# Substitutions in a minibinder against RimM

The surface that this minibinder covered lay toward the C-terminal end of ribosome maturation factor RimM from Anaerolineae. It combined an exposed β-strand edge, a patch of valines and leucines bordered by acidic residues, and a loop rich in leucine and proline.

Target sequence: MARPSDTPEKGSARQPPNFLVVGRIVRPHGIRGGLVVEQFSKMIQSIRPGMEIFLGDTKTPSIVTSIRLHRGRYLLAIEGCEDRDTAEQWRDVEIRLESGEIESLQEGEYYHWQLLGLRVCCEDGEVLGEIAEIVETGANDVFVVRNETGDEVLLPAIESVIREVNLERGKVIVHLLPGLLPNKKGD

Starting binder: DDDDERVYVFIFTPEGTFIAAASVPASRVRDYLEERFGIEVDDERFYPFGDYQIAILPFDDDEFYELLR

Structure prediction before any mutation:
């Protein structure tokens, strides 16, 4: 009763395509097809002219012709979007990057697939379990940490709780109130 | 009479910020709170623990997600 792995592997017969939502087109900008983009992820900073991005649920491929930060928002131009009427068709459409062509994430940012399955440890080294699910709440993501007996601890992905993410060692260090720690020795 | 039903023990800062929750069998939640937090469970919705507040909630899709926000 094994579940398929969601982690991409080189040479695997099953390699699910991964797209990361990095922003959303809010409105047209100007009369020459510019697009105002709301940032969802710092990964938007990796977009360069000439790069292929994917628009909407249909993942429509588009080539970036320019991108710049202006007054706290990104201004994006893409091939074939050269007037306001064309730009209007993209209103509210999400911008996606394909995982295989994404530059390194900013420090402290991670894709969900990188985090699933990592061991979660308290600051004293006690193991809570593994990240089994990530719940997107619209504010902060919430990690569902499950141990071998099926017990679950839910942790918001905020700096006061998530202290360190170490992908090389496959672990995440978290801060918990002492009362939540199982089997805690006296301090 | 073990129903396997689980409840969540939520922990909030004094400002109302969610910082952790634990899934606990309903049959054990009273002992869990008394043993780990020194709380005598009654009909209250929130229990103080130091500067934090602790709540016990049955699983409920709508209320559960509102508390995670």
């Amino acid at each position: 009763m094994a579940r398929p792995s969601d982690t991409p592997e080189k040479g695997s017969a099953r390699q699910p395509p991964n797209f990361l939502v990095v922003g959303r087109i809010v409105r047209p900008h100007g009369i020459r097809g510019g697009l105002v983009v709301e940032q969802f992820s710092k990964m938007i900073q990796s977009i360069r002219p000439g790069m292929e991005i994917f628009l909407g649920d249909t993942k429509t491929p588009s080539i970036v012709t320019s991108i710049r930060l202006h007054r706290g928002r990104y201004l994006l131009a893409i091939e074939g979007c050269e007037d306001r009427d064309t730009a209007e068709q993209w209103r509210d459409v999400e911008i996606r990057l394909e995982s295989g062509e994404i530059e390194s994430l900013q420090e402290g940012e991670y894709y969900h697939w990188q985090l699933l399955g990592l061991r979660v440890c308290c600051e004293d080294g006690e193991v809570l379990g593994e990240i089994a699910e990530i719940v997107e709440t619209g504010a902060n993501d919430v990690f569902v940490v499950r141990n071998e007996t099926g017990d679950e601890v839910l942790l918001p992905a905020i700096e006061s709780v998530i202290r360190e993410v170490n992908l090389e060692r496959g672990k995440v260090i978290v801060h918990l109130l002492p009362g939540l720690l199982p089997n805690k020795k006296g301090d | 009479d073990d129903d396997d039903e689980r409840v969540y023990v939520f922990i909030f800062t004094p400002e109302g910020t969610f910082i952790a929750a634990a899934s606990v069998p309903a049959s054990r939640v009273r002992d869990y709170l008394e043993e780990r937090f020194g709380i005598e469970v009654d009909d209250e919705r929130f229990y103080p623990f130091g500067d934090y507040q602790i709540a016990i909630l049955p699983f409920d899709d709508d209320e559960f997600y509102e508390l995670l926000r």

All structures and outcomes here were computed rather than measured, with each substitution's effect inferred from a predicted complex. Each mutant was built on, and compared with, the best design so far, called the working design. The binder had 69 residues, so any residue numbered above that belongs to the target.

## p.Ile19Val

Computed against the starting binder, p.Ile19Val was flat for binding. Ile19, on the binder's second strand, had rested against target Val161 and Leu177. Valine, one carbon smaller, lost Val161 but still reached Leu177, which apparently sufficed. Isoleucine was kept.

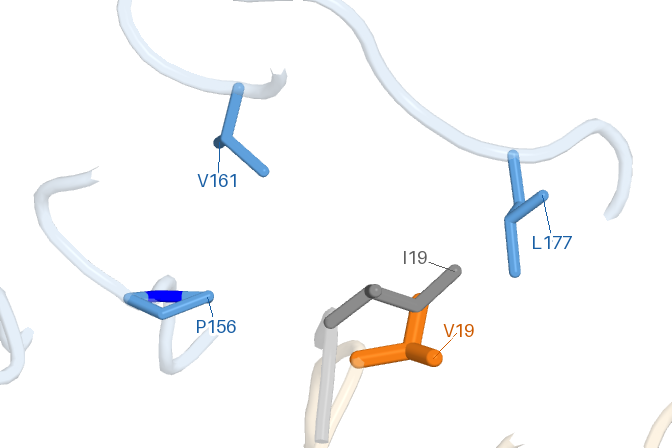
The p.Ile19Val site beside Pro156, Val161 and Leu177, with the old side chain gray, the new one orange and target residues blue. Here and below, any dashes link polar atoms that lie close in one sampled model; only those that persist from model to model count as bonds in the text.

## p.Arg36His + p.Leu68Ser

Here p.Arg36His + p.Leu68Ser held predicted binding steady. In the first helix, histidine preserved Arg36's contact with target Pro182 and its hydrogen bond to the Leu181 backbone, and also bonded to the Gly179 backbone. In the second helix, serine gave up Leu68's hydrophobic contact with Val142. The effects may have been small or may have cancelled, and neither substitution was retained.

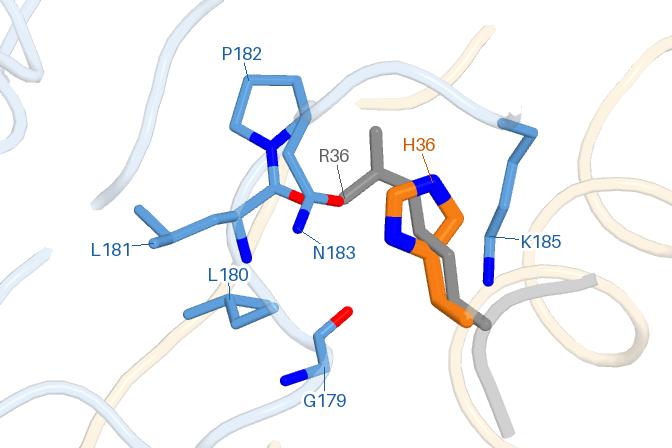
The p.Arg36His site with the target loop around Gly179, Leu181 and Pro182.

## p.Tyr52Thr

My read on p.Tyr52Thr was a large loss in predicted affinity. Tyr52, on the fourth strand, had laid its ring against target Leu177. With threonine, the complex could not be modelled reliably, so no new contacts could be assigned. A short polar side chain probably could not replace the ring's coverage of that leucine.

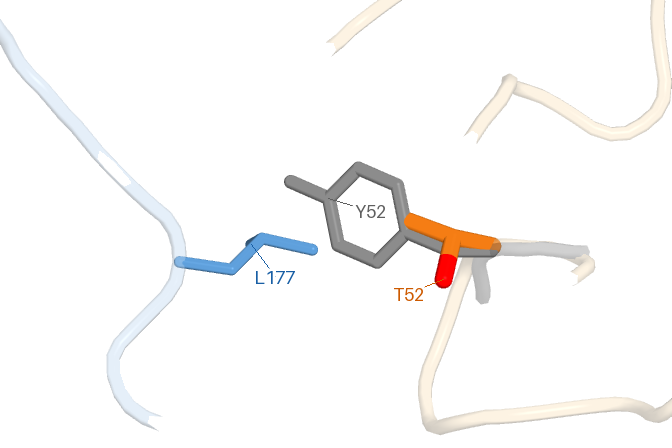
The p.Tyr52Thr mutant laid onto the earlier design's pose, near target Leu177.

## p.Ala21Gly

Against the working design, p.Ala21Gly left computed binding about level. Ala21 paired with target Leu154 through a backbone hydrogen bond, which needs no side chain and survived in glycine. Binder Leu68 also picked up a contact with Thr137. The methyl group seemed dispensable, but removing it offered no advantage, so alanine stayed.

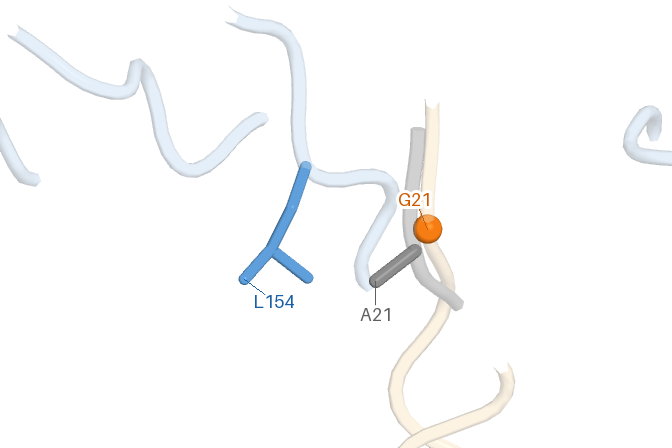
The p.Ala21Gly site opposite target Leu154.

## p.Ala21Val

Here p.Ala21Val lowered predicted binding. The mutant had no trustworthy bound arrangement, leaving the fate of the backbone bond to target Leu154 unknown. Since alanine and glycine both worked, a reasonable inference was that this position had too little room for a branched side chain.

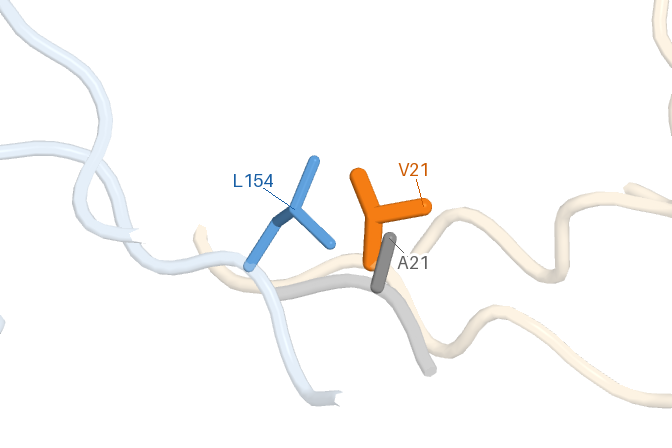
The p.Ala21Val site next to target Leu154.

## p.Ala22Val + p.Pro25Arg

I read p.Ala22Val + p.Pro25Arg as a probable gain in modelled affinity, and this mutant became the working design. Ala22 had only grazed the target, whereas valine settled against Val153 and Leu180. Farther along the second strand, Pro25 had made no lasting contact, while arginine hydrogen-bonded to the Gly186 backbone.

Binder Tyr8 and Ser23 also gained hydrogen bonds to target Glu152, although Ile11 lost Leu177 and Phe37 lost Gly179 and Leu180. Valine suits both strands and hydrophobic hollows, and arginine suits an acidic neighborhood, but neither was tested alone, so the credit belonged to the pair.

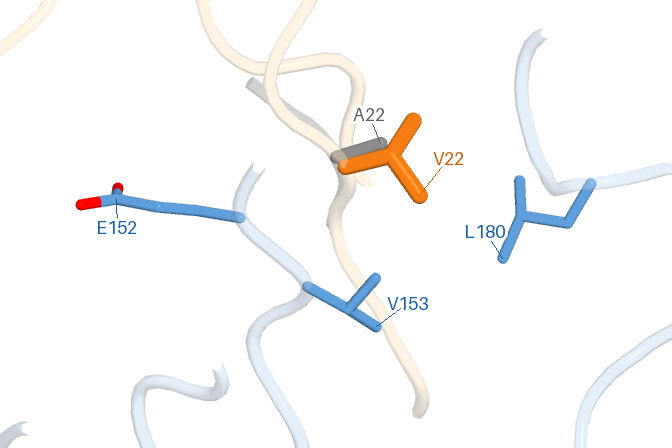
The p.Ala22Val site among target Glu152, Val153 and Leu180.

## p.Ser23Met

In the computed comparison, p.Ser23Met was neutral for binding. Methionine kept Ser23's backbone pairing with target Glu152 and lay along Asp151 and Glu152, but lacked serine's additional hydrogen bond. Elsewhere, binder Arg6 lost its salt bridge to Asp151, and Arg28 gained a bond to the Asp187 backbone. These exchanges may have balanced out, and serine remained.

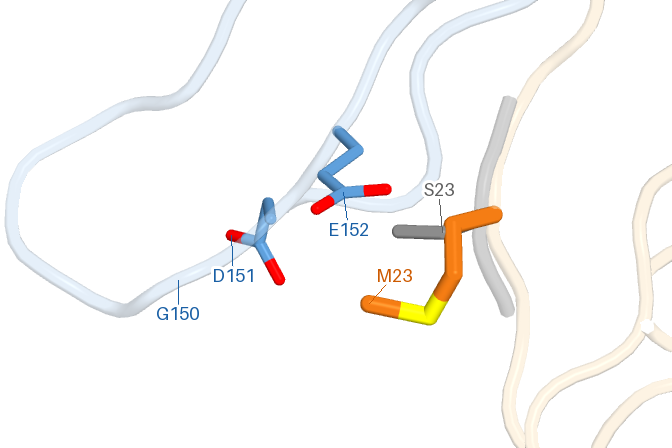
The p.Ser23Met site alongside target Gly150, Asp151 and Glu152.

## p.Phe18Thr

Here p.Phe18Thr sharply reduced predicted binding. From the loop before the second strand, Phe18 had spanned target Val142, Leu154 and Pro156. Threonine merely brushed Pro156 and Ile158. New contacts elsewhere, including binder Phe49 with Leu177, evidently did not make up for removing a broad nonpolar ring from this hydrophobic patch.

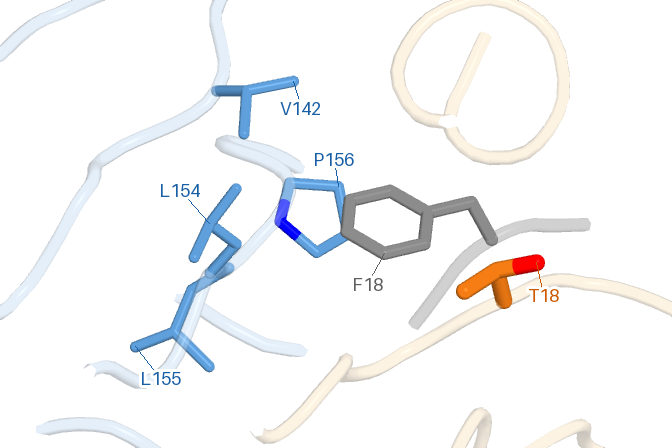
The p.Phe18Thr site over target Val142, Leu154 and Pro156.

## p.Asp61Arg

My read on p.Asp61Arg was a large gain in predicted affinity, and it was carried forward. Asp61, in the second helix, had no stable partner on the target. Arginine formed salt bridges with Glu133 and Glu152 and leaned against Val144. Binder Phe59 also met Glu152, and Arg6 bonded to the Thr149 backbone.

Reversing the charge probably turned an unfavorable approach to the glutamates into an attraction, enough to outweigh the like charge of nearby target Arg146.

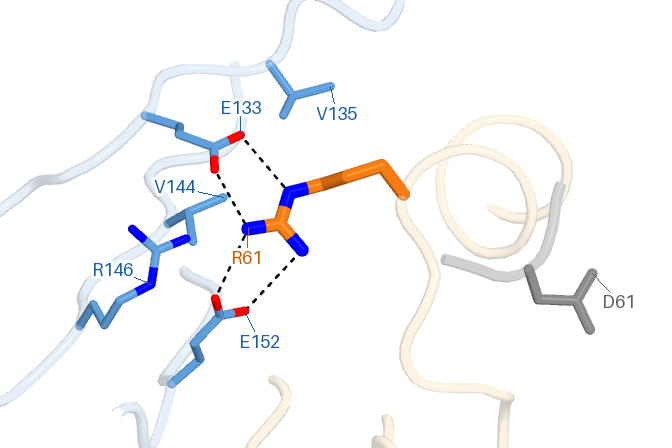
The p.Asp61Arg site near target Glu133, Val144, Arg146 and Glu152, with the old binder laid onto the new pose.

## p.Val24Leu + p.Gln53Arg

Computed against this working design, p.Val24Leu + p.Gln53Arg was negative for binding. Val24, on the second strand, had skimmed target Pro182 and Asp187, and leucine skimmed only Pro182. Position 53, on the fourth strand, engaged the target with neither side chain. Hydrophobic contacts shifted elsewhere, with binder Phe10 losing Leu154 and Ile11 trading Leu180 for Leu177, but these did not clearly explain the decline or implicate either substitution.

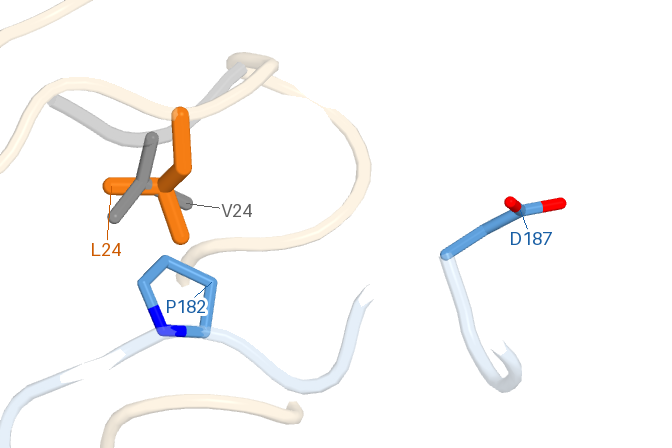
The p.Val24Leu site near target Pro182 and Asp187.

## p.Ala20Phe

Here p.Ala20Phe weakened predicted binding greatly. Ala20, on the second strand, had made only light contact. Phenylalanine pressed against target Val153, Leu155, Leu176, Leu180 and Leu181, while binder Val22 lost Leu180, Phe10 lost Leu154 and Arg6 lost its bond to Thr149. The ring matched its surroundings chemically but was probably too bulky, showing that added contacts need not mean a better fit.

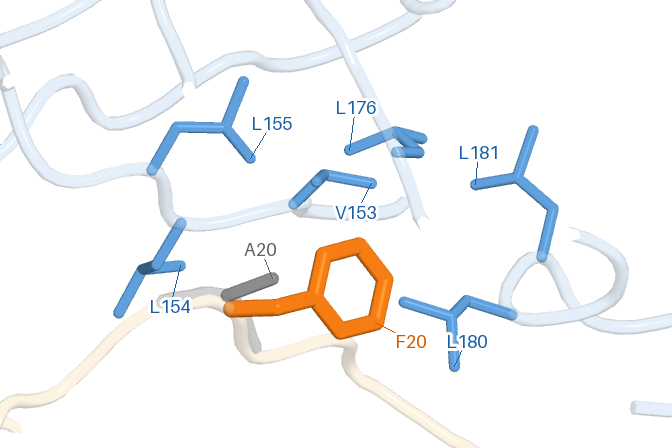
The p.Ala20Phe site among target Val153, Leu155, Leu176, Leu180 and Leu181.

## p.Ala55Ile

I read p.Ala55Ile as a probable loss in modelled affinity. Neither side chain at this fourth-strand position held a contact with the target. Binder Ile11 gained Leu177 and Phe10 lost Leu154. The larger residue may have disturbed the binder's own packing, but the interface offered no direct explanation.

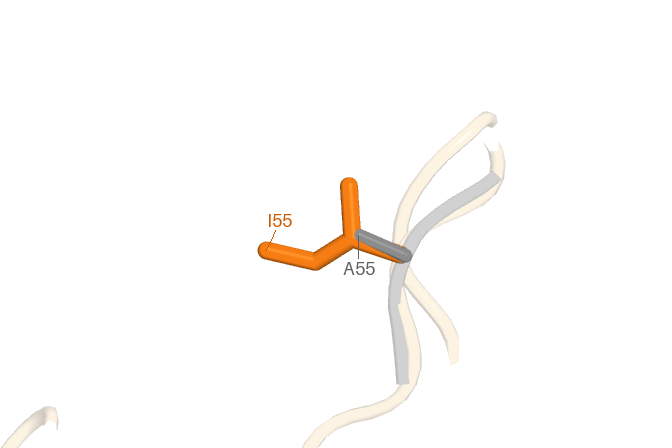
The p.Ala55Ile site, with no target residue close enough to be drawn.

## p.Ala20Ser + p.Phe64Leu

Computed binding for p.Ala20Ser + p.Phe64Leu was about that of the working design. Serine, like alanine, sat lightly against target Leu154, Leu155 and Leu180, consistent with position 20 preferring a small residue. In the second helix, leucine kept Phe64's contact with Leu154 but lost Val135, while binder Tyr65 gained a hydrogen bond to Glu133. The pair was tolerated but not adopted.

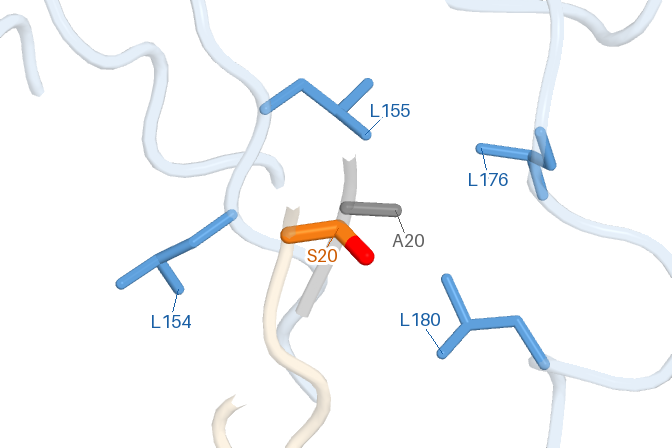
The p.Ala20Ser site beside target Leu154, Leu155, Leu176 and Leu180.

## p.Ser23Met + p.Glu34Arg

Here p.Ser23Met + p.Glu34Arg decreased predicted binding. Methionine again kept the backbone pairing with target Glu152 without serine's extra hydrogen bond. Position 34, in the first helix, had no persistent target contact with either charge. Binder Arg6 lost its bonds to Thr149 and Asp151, and Phe10 lost Leu154. Those losses may have contributed, though this mutant alone could not separate the substitutions.

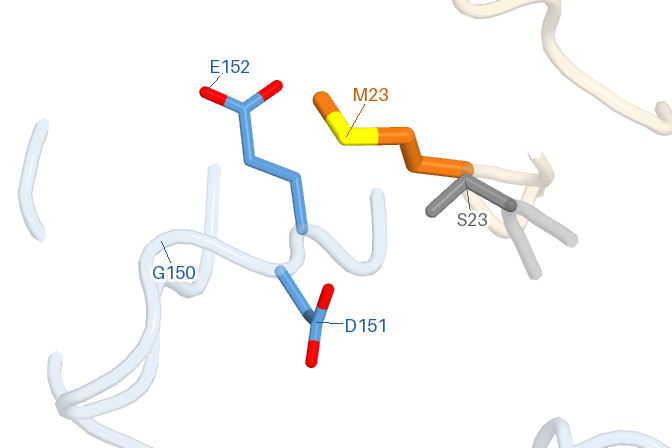
The p.Ser23Met site in the double mutant, with target Gly150, Asp151 and Glu152.

## p.Ser23Met

My read on p.Ser23Met alone, now alongside Arg61, was a large loss in predicted affinity. Methionine lay along target Asp151 and Glu152 much as before, but binder Phe59 lost Glu152, Arg6 lost Thr149 and Phe10 lost Leu154.

Serine's extra hydrogen bond could not be the whole explanation, since losing it had been harmless earlier. Perhaps methionine disturbed the arrangement around Glu152 that came with Arg61. The result also suggested that p.Glu34Arg had not driven the double mutant's decline.

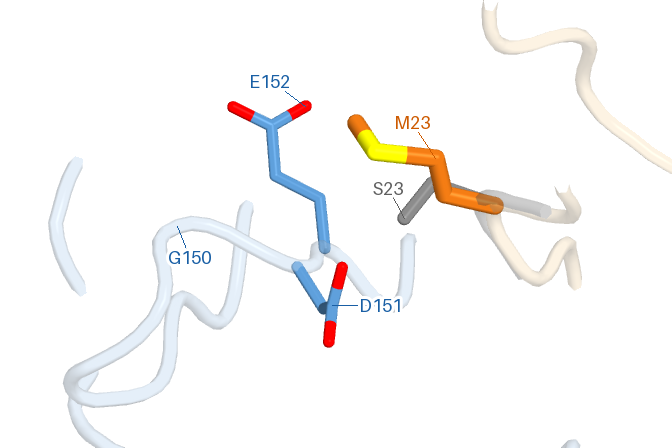
The p.Ser23Met site in the single mutant, with target Gly150, Asp151 and Glu152.

## p.Ile19Val

Computed against the working design, p.Ile19Val was strongly negative for binding. Isoleucine's firm contact was now with target Leu177 alone. Valine lost it and only grazed Leu155, Pro156 and Val161, while binder Phe10 again lost Leu154. In the starting binder, valine had still reached Leu177, which may explain why the same substitution was neutral there.

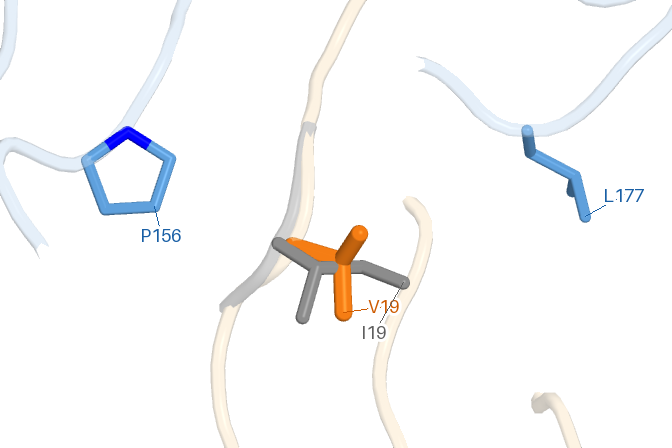
The p.Ile19Val site near target Pro156 and Leu177.

## The resulting design

The best design carried p.Ala22Val + p.Pro25Arg + p.Asp61Arg. Its predicted binding was far better than that of the starting binder, and its interface was modelled with confidence.

Final binder: DDDDERVYVFIFTPEGTFIAAVSVRASRVRDYLEERFGIEVDDERFYPFGDYQIAILPFDRDEFYELLR

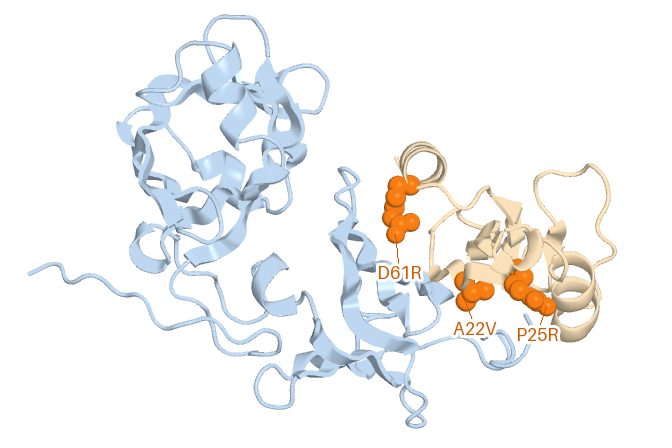
The whole final complex, with the target pale blue, the binder pale orange and side chains that differ from the start as orange spheres.

## What the predictions favored

The predictions favored a binder strand paired with target Glu152 and Leu154 through the backbones of Ser23 and Ala21, with small side chains at positions 20, 21 and 23. Around it, they favored substantial hydrophobic cover: Phe18 over Val142, Leu154 and Pro156, and Ile19 and Tyr52 against Leu177. Binder Phe10 also lay against Leu154, and losing that contact repeatedly accompanied poorer predictions, although it was never tested directly.

The clearest predicted gain came from arginine at binder position 61, between target Glu133 and Glu152. Val22, against Val153 and Leu180, and Arg25, finally beside Asp187, were favored as a pair.

The changes to avoid were threonine in place of the rings at 18 and 52, added bulk at 20, 21 or 55, and, once the interface had been refined, valine at 19 or methionine at 23. A substitution that was neutral in one design could be costly in its successor.